An exposed β-strand edge poses a double chemical problem: its backbone needs hydrogen-bond partners, while the side chains beside it need a surface that matches their shape and polarity. The target here, an archaeal PRC-barrel domain-containing protein, presents strands on which hydrophobic and charged residues lie close together.

Target sequence: MDKEQVRMAIFGREILGNVVVDRTGAVMGSLIDLSFDLNTGLISELLVEVEAGLDPSALPFEHAGRSVKIPGTAVARIAENIHLNV

The starting design, a 75-residue minibinder: SPEYAYRKGGRLIWSLRGLRFMTKEERKRFASVMAKTMKDAGVSDKEIKRIVKRFLSMPSEELPKNAPDYAFYIN

Co-folded model of the target and the binder:
Amino acid sequence: MDKEQVRMAIFGREILGNVVVDRTGAVMGSLIDLSFDLNTGLISELLVEVEAGLDPSALPFEHAGRSVKIPGTAVARIAENIHLNV
Amino acid sequence: SPEYAYRKGGRLIWSLRGLRFMTKEERKRFASVMAKTMKDAGVSDKEIKRIVKRFLSMPSEELPKNAPDYAFYIN
Repeated sequence: MDKEQVRMAIFGREILGNVVVDRTGAVMGSLIDLSFDLNTGLISELLVEVEAGLDPSALPFEHAGRSVKIPGTAVARIAENIHLNV
Repeated sequence: SPEYAYRKGGRLIWSLRGLRFMTKEERKRFASVMAKTMKDAGVSDKEIKRIVKRFLSMPSEELPKNAPDYAFYIN
């Protein structure tokens, strides 16, 4: 794999609680936790508390209560907000 | 987060909230992976060394909130 095609994210200790937005920039929720593969460093899943007023069961992700598990493949970039490609 | 560390399909998955439960060896492994990720992202060797040293020296109870910047790959 050409290293130019690997997207990288560098973020600090305060990433938990950061806002997660969809492809249009609309707020989906806030980050509760993030999982990763220890051997590769690849983000596996985001655990997101869904924004008040949104129905977790209406989103295209596995849900439990107010939370959804978002696959790492749905992350477009991580900056001030966490941007999804969906 | 209900799960801090587990195996899934031959992969070893950890959560950020689980970092405080890492053994010394697991921390060293994560630090090594993090250093490689940062280098691929163009972070200077000097800065990587500073970040890794800080991460390895931190008390467990301060993770993840007081750790240096973490680095991960995204797809």

The binder pairs one strand (residues 11–15) with the target around Phe36 and Leu38, and runs another near its C-terminus between the target's N-terminal segment and Gly41–Ile43 loop. All structures are computed, and each change in binding reflects a model's assessment of the predicted interface rather than a measurement.

## Mutant 1: L12E

L12E is predicted to stabilize the complex and is carried forward. Like leucine, glutamate at this strand position pairs its backbone with target Leu38 and packs against it, but it adds a backbone-mediated hydrogen bond with target Asp37. That bond may explain the gain, although contacts also shift elsewhere.

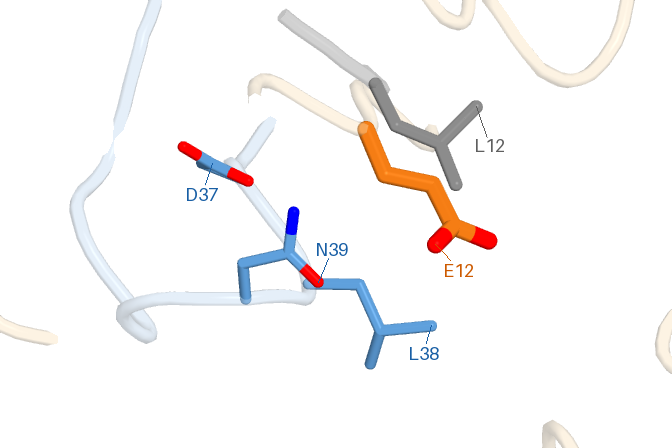
L12E beside target Asp37, Leu38 and Asn39, with the old side chain gray, the new one orange and target residues blue. These views use one predicted model apiece and draw its polar contacts as dashes; the discussion ignores those that don't recur across predictions.

## Mutant 2: A41L

With A41L, predicted affinity is about that of the best design so far, so alanine stays. This helical position touches target Ala9 and Ile10, and leucine also reaches Phe11. The extra hydrophobic contact brings no evident benefit.

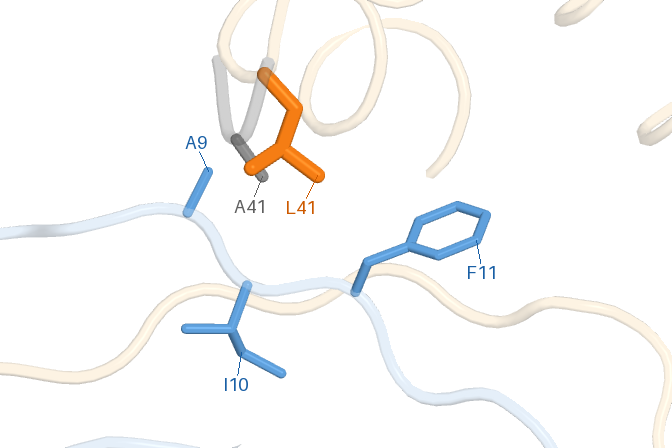
A41L with target Ala9, Ile10 and Phe11.

## Mutant 3: M22V

M22V gives a much poorer predicted binder and is discarded. Met22 extends from a binder loop to rest on target Leu38, whereas the shorter, branched valine makes no lasting contact. Hydrogen bonds from binder Gly10 and Glu12 to target Asn39 and Asp37 also disappear, suggesting that methionine's reach helps seat the nearby strand.

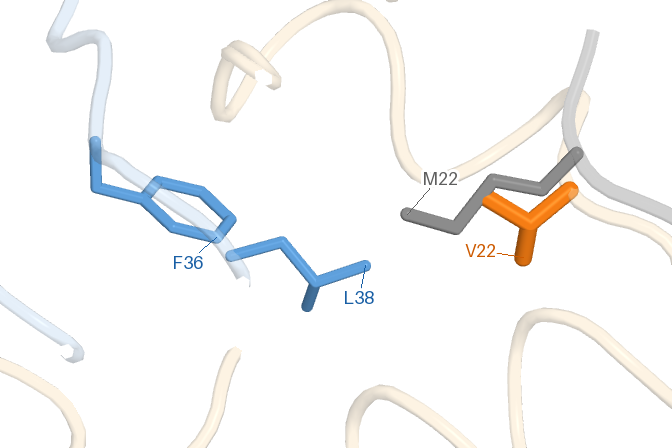
M22V with target Phe36 and Leu38.

## Mutant 4: I74S

I74S is predicted to diminish binding sharply and is not kept. In the binder's C-terminal strand, Ile74 pairs with the backbone of target Met8 and lies among Met8, Ile10, Ile43, Val75 and Ala76. Serine gives up these contacts and only grazes target Gln5, and the binder shifts on the target. A small polar side chain probably cannot anchor the strand in such hydrophobic surroundings.

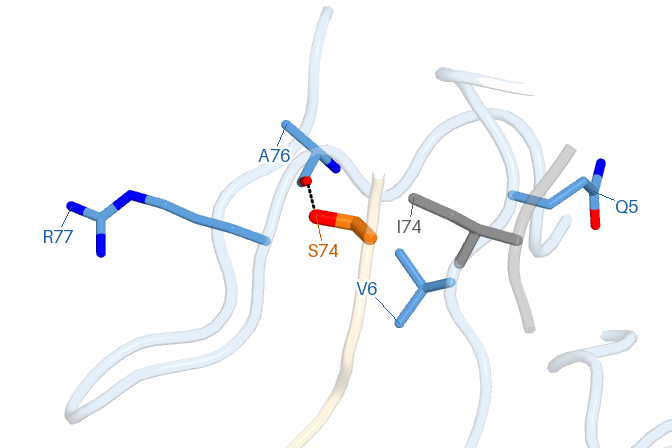
I74S with target Gln5, Val6, Ala76 and Arg77, the old binder superimposed on the new pose.

## Mutant 5: I74L

Predicted affinity is higher with I74L, making L12E/I74L the best design so far. Leucine preserves the backbone pairing with target Met8 and the packing against Ile10, Ile43 and Val75, while trading side-chain contact with Met8 and Ala76 for Gly72 and Ile78. Binder Pro68 also gains backbone hydrogen bonds with target Gly12 and Arg13, though some contacts elsewhere are lost. Since leucine and isoleucine are isomers, the advantage probably lies in shape.

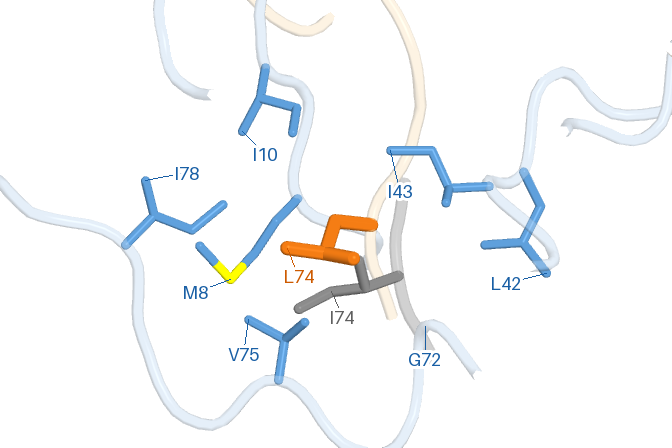
I74L among target Met8, Ile10, Ile43, Gly72, Val75 and Ile78.

## Mutant 6: R11Y

R11Y leaves predicted binding essentially unchanged and is not adopted. On the binder strand, Arg11 lies against target Asp37 and hydrogen-bonds to Ser44. Tyrosine retains only the packing, so neither the positive charge nor that bond appears essential.

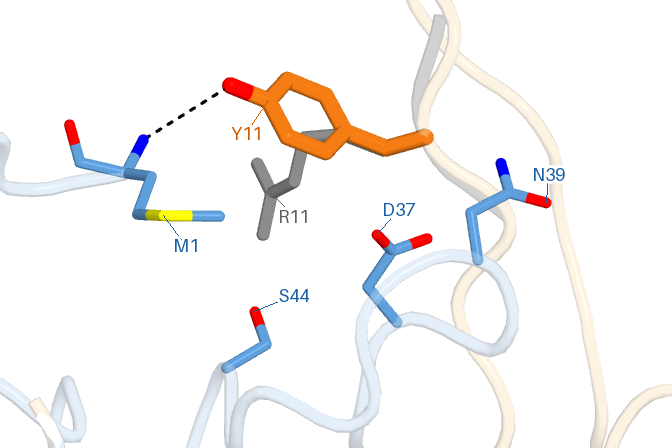
R11Y with target Asp37, Asn39 and Ser44.

## Mutant 7: I13Y

The I13Y mutant is a comparable predicted binder, and isoleucine remains. Tyrosine keeps this strand position's contact with target Asp37 and extends to Ser44. Meanwhile, binder Arg11 exchanges its packing and its Ser44 hydrogen bond for a salt bridge with Asp37, so gains and losses may cancel.

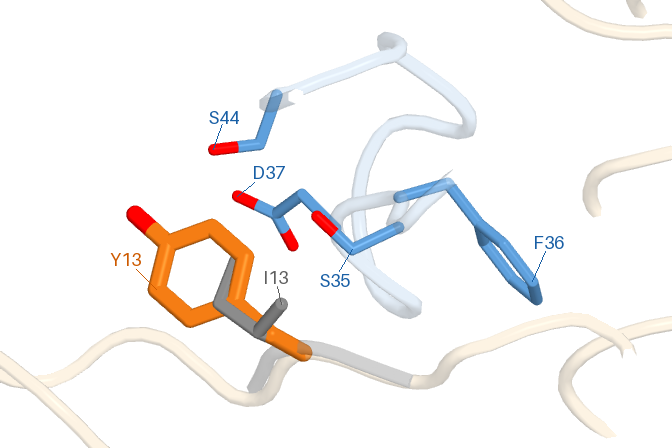
I13Y with target Ser35, Phe36, Asp37 and Ser44.

## Mutant 8: R17S

R17S is predicted neither to boost nor to diminish binding, and is set aside. Arg17, in a binder helix, forms a salt bridge with target Asp33. Serine instead engages that aspartate through side-chain and backbone hydrogen bonds, which plausibly compensate for the lost ion pair.

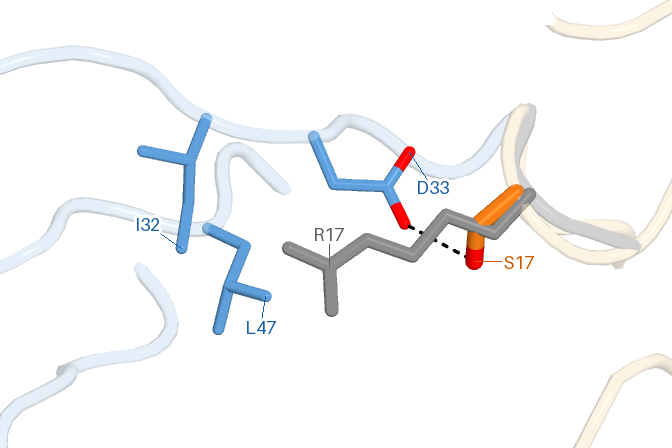
R17S with target Ile32, Asp33 and Leu47.

## Mutant 9: D69S

D69S is predicted to destabilize the complex, so aspartate is retained. From the helix before the binder's last strand, Asp69 forms a salt bridge with target Arg13, while serine merely brushes Phe11 and Gly12. Removing a negative charge near the arginine is a likely cause, although the bridge between binder Arg17 and target Asp33 also gives way to hydrogen bonds.

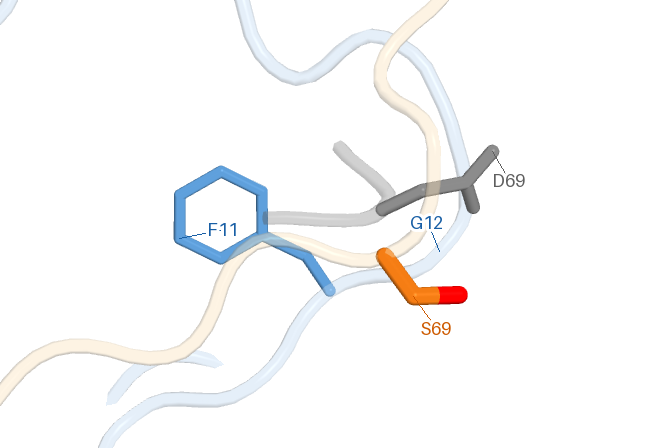
D69S with target Phe11 and Gly12, the old binder superimposed on the new pose.

## Mutant 10: D69E

Predicted affinity holds steady with D69E, which is not carried forward. Glutamate also loses the salt bridge, making only glancing contact with target Phe11 and Arg13. Taken with the serine mutant, this suggests that negative charge near Arg13 matters more than a closely formed ion pair.

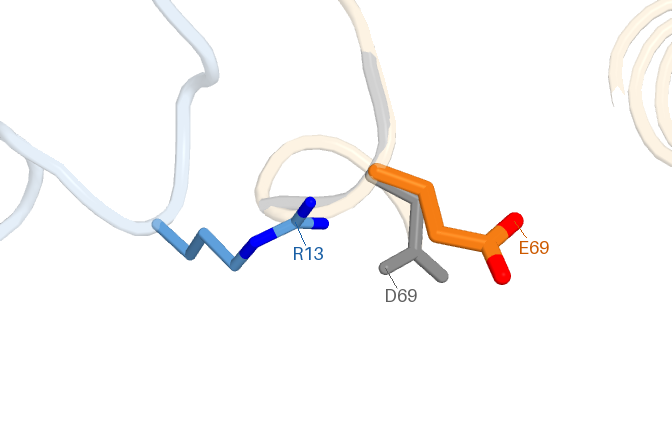
D69E with target Arg13.

## Mutant 11: Y73N

Y73N lowers predicted affinity and is dropped. In the binder's C-terminal strand, asparagine maintains the backbone hydrogen bonds to target Gly41 and Ile43 and the packing against Gly41 and Leu42, but loses tyrosine's contacts with Arg7 and Ala9. The aromatic ring seems to help by spanning both target segments, which the smaller amide fails to do.

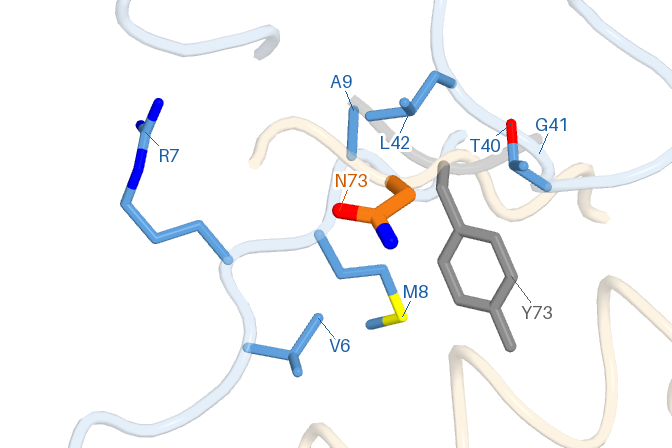
Y73N with target Arg7, Ala9, Gly41 and Leu42.

## Mutant 12: A41G

A41G makes little difference to predicted binding, and alanine again stays. In the best design so far, Ala41 rests against target Phe11, whereas glycine scarcely reaches Ala9. With both enlargement and removal of the side chain tolerated, this position appears peripheral.

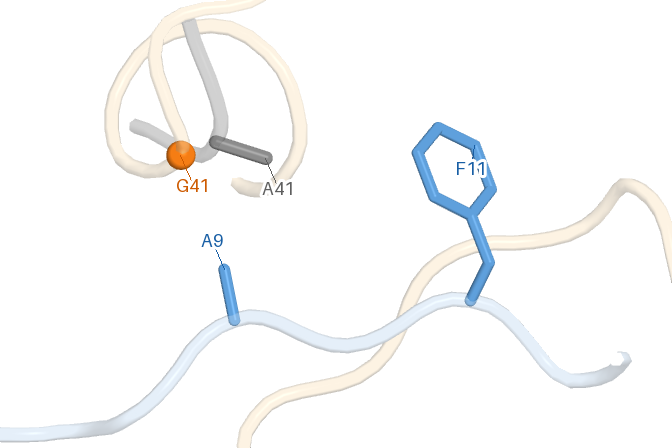
A41G with target Ala9 and Phe11.

## Mutant 13: S15G

The complex is predicted to be about as stable with S15G, which is not kept. At the end of its strand, binder Ser15 only skims target residues Asp33 to Phe36, and glycine is similarly loose beside Leu34 and Ser35. The hydroxyl apparently contributes little in this design.

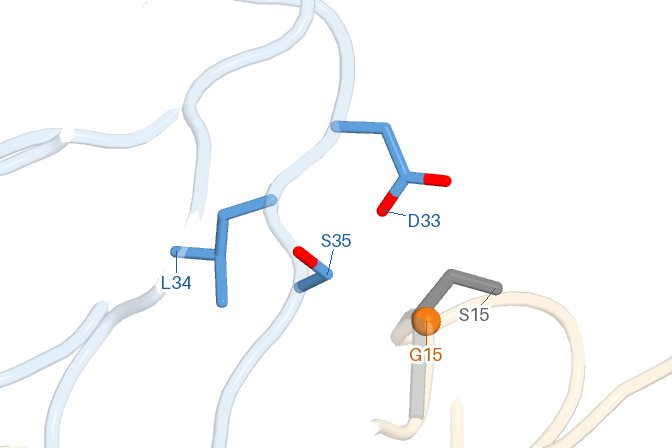
S15G with target Asp33, Leu34 and Ser35.

## Mutant 14: L16V

L16V yields neither a better nor a poorer predicted binder, so leucine remains. The binder's helical Leu16 contacts the target's Leu16, Leu34 and Phe36, of which valine reaches only Leu34. The backbone hydrogen bonds to target Asp33 and Leu34 survive, and binder Ile13 picks up contact with Phe36, perhaps offsetting the loss.

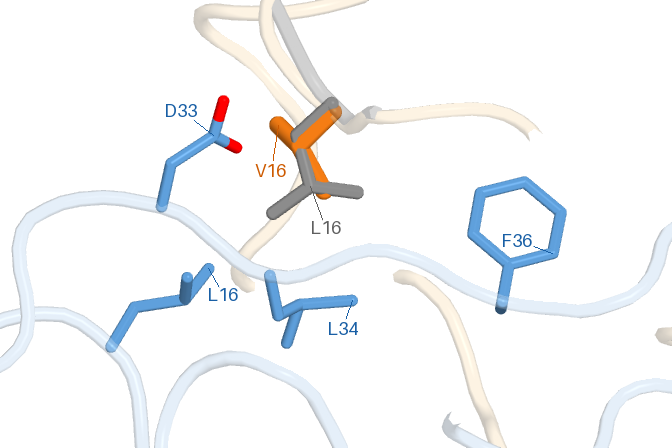
L16V with target Leu16, Asp33, Leu34 and Phe36.

## Mutant 15: V33T

V33T has no appreciable effect on predicted affinity and is left out. Threonine, similar in shape to valine, preserves this helical position's packing against target Thr40 and adds a hydrogen bond to the backbone of Leu38. Binder Glu12 loses its bond to target Asp37, which may balance the gain.

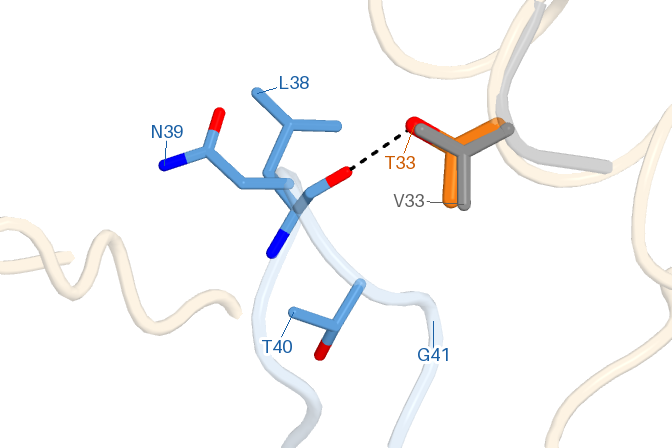
V33T with target Leu38, Asn39, Thr40 and Gly41.

## Mutant 16: R11F

With R11F, predicted binding is about the same, and arginine is retained. Phenylalanine lies against target Asp37 but cannot make arginine's hydrogen bond to Ser44. As with tyrosine, a large neutral side chain seems sufficient here.

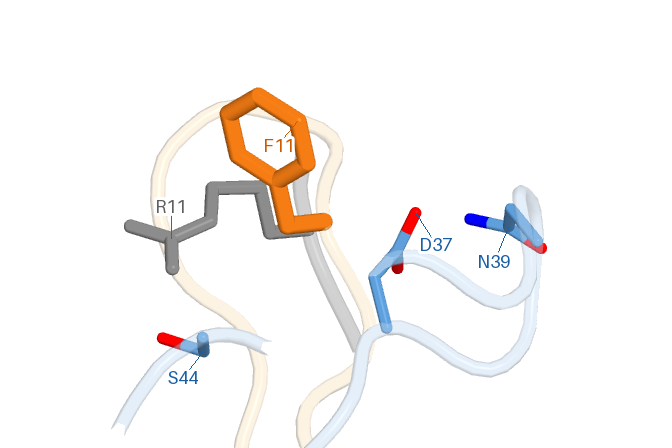
R11F with target Asp37, Asn39 and Ser44.

## What the target favors

The best design overall is L12E/I74L, whose predicted affinity is much higher than that of the starting design and whose interface is modelled with confidence.

Final sequence: SPEYAYRKGGREIWSLRGLRFMTKEERKRFASVMAKTMKDAGVSDKEIKRIVKRFLSMPSEELPKNAPDYAFYLN

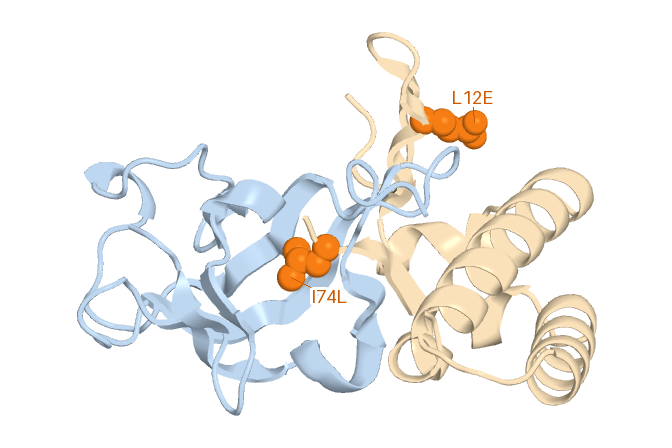
The final complex, with the target pale blue, the binder pale orange and the L12E/I74L side chains as orange spheres.

The predictions favor backbone pairing supported by well-fitted hydrophobic side chains. In the binder's C-terminal strand, position 74 prefers an aliphatic residue among target Ile10, Ile43 and Val75, with leucine the best of those tried. Position 73 favors tyrosine's broad ring, and position 69 an acidic residue near target Arg13. Around target Leu38, the preference is for methionine's long side chain at binder position 22 and glutamate over leucine at position 12. Binder Trp14, Phe30 and Phe72 all pack against target Phe36, but their importance is untested.

Binder positions 11, 13, 15, 16, 17, 33 and 41 tolerate the mutations tried without a predicted gain, even where a contact is added. The changes the predictions disfavor are shortening Met22, removing the negative charge at position 69, and placing small polar residues at positions 73 or 74.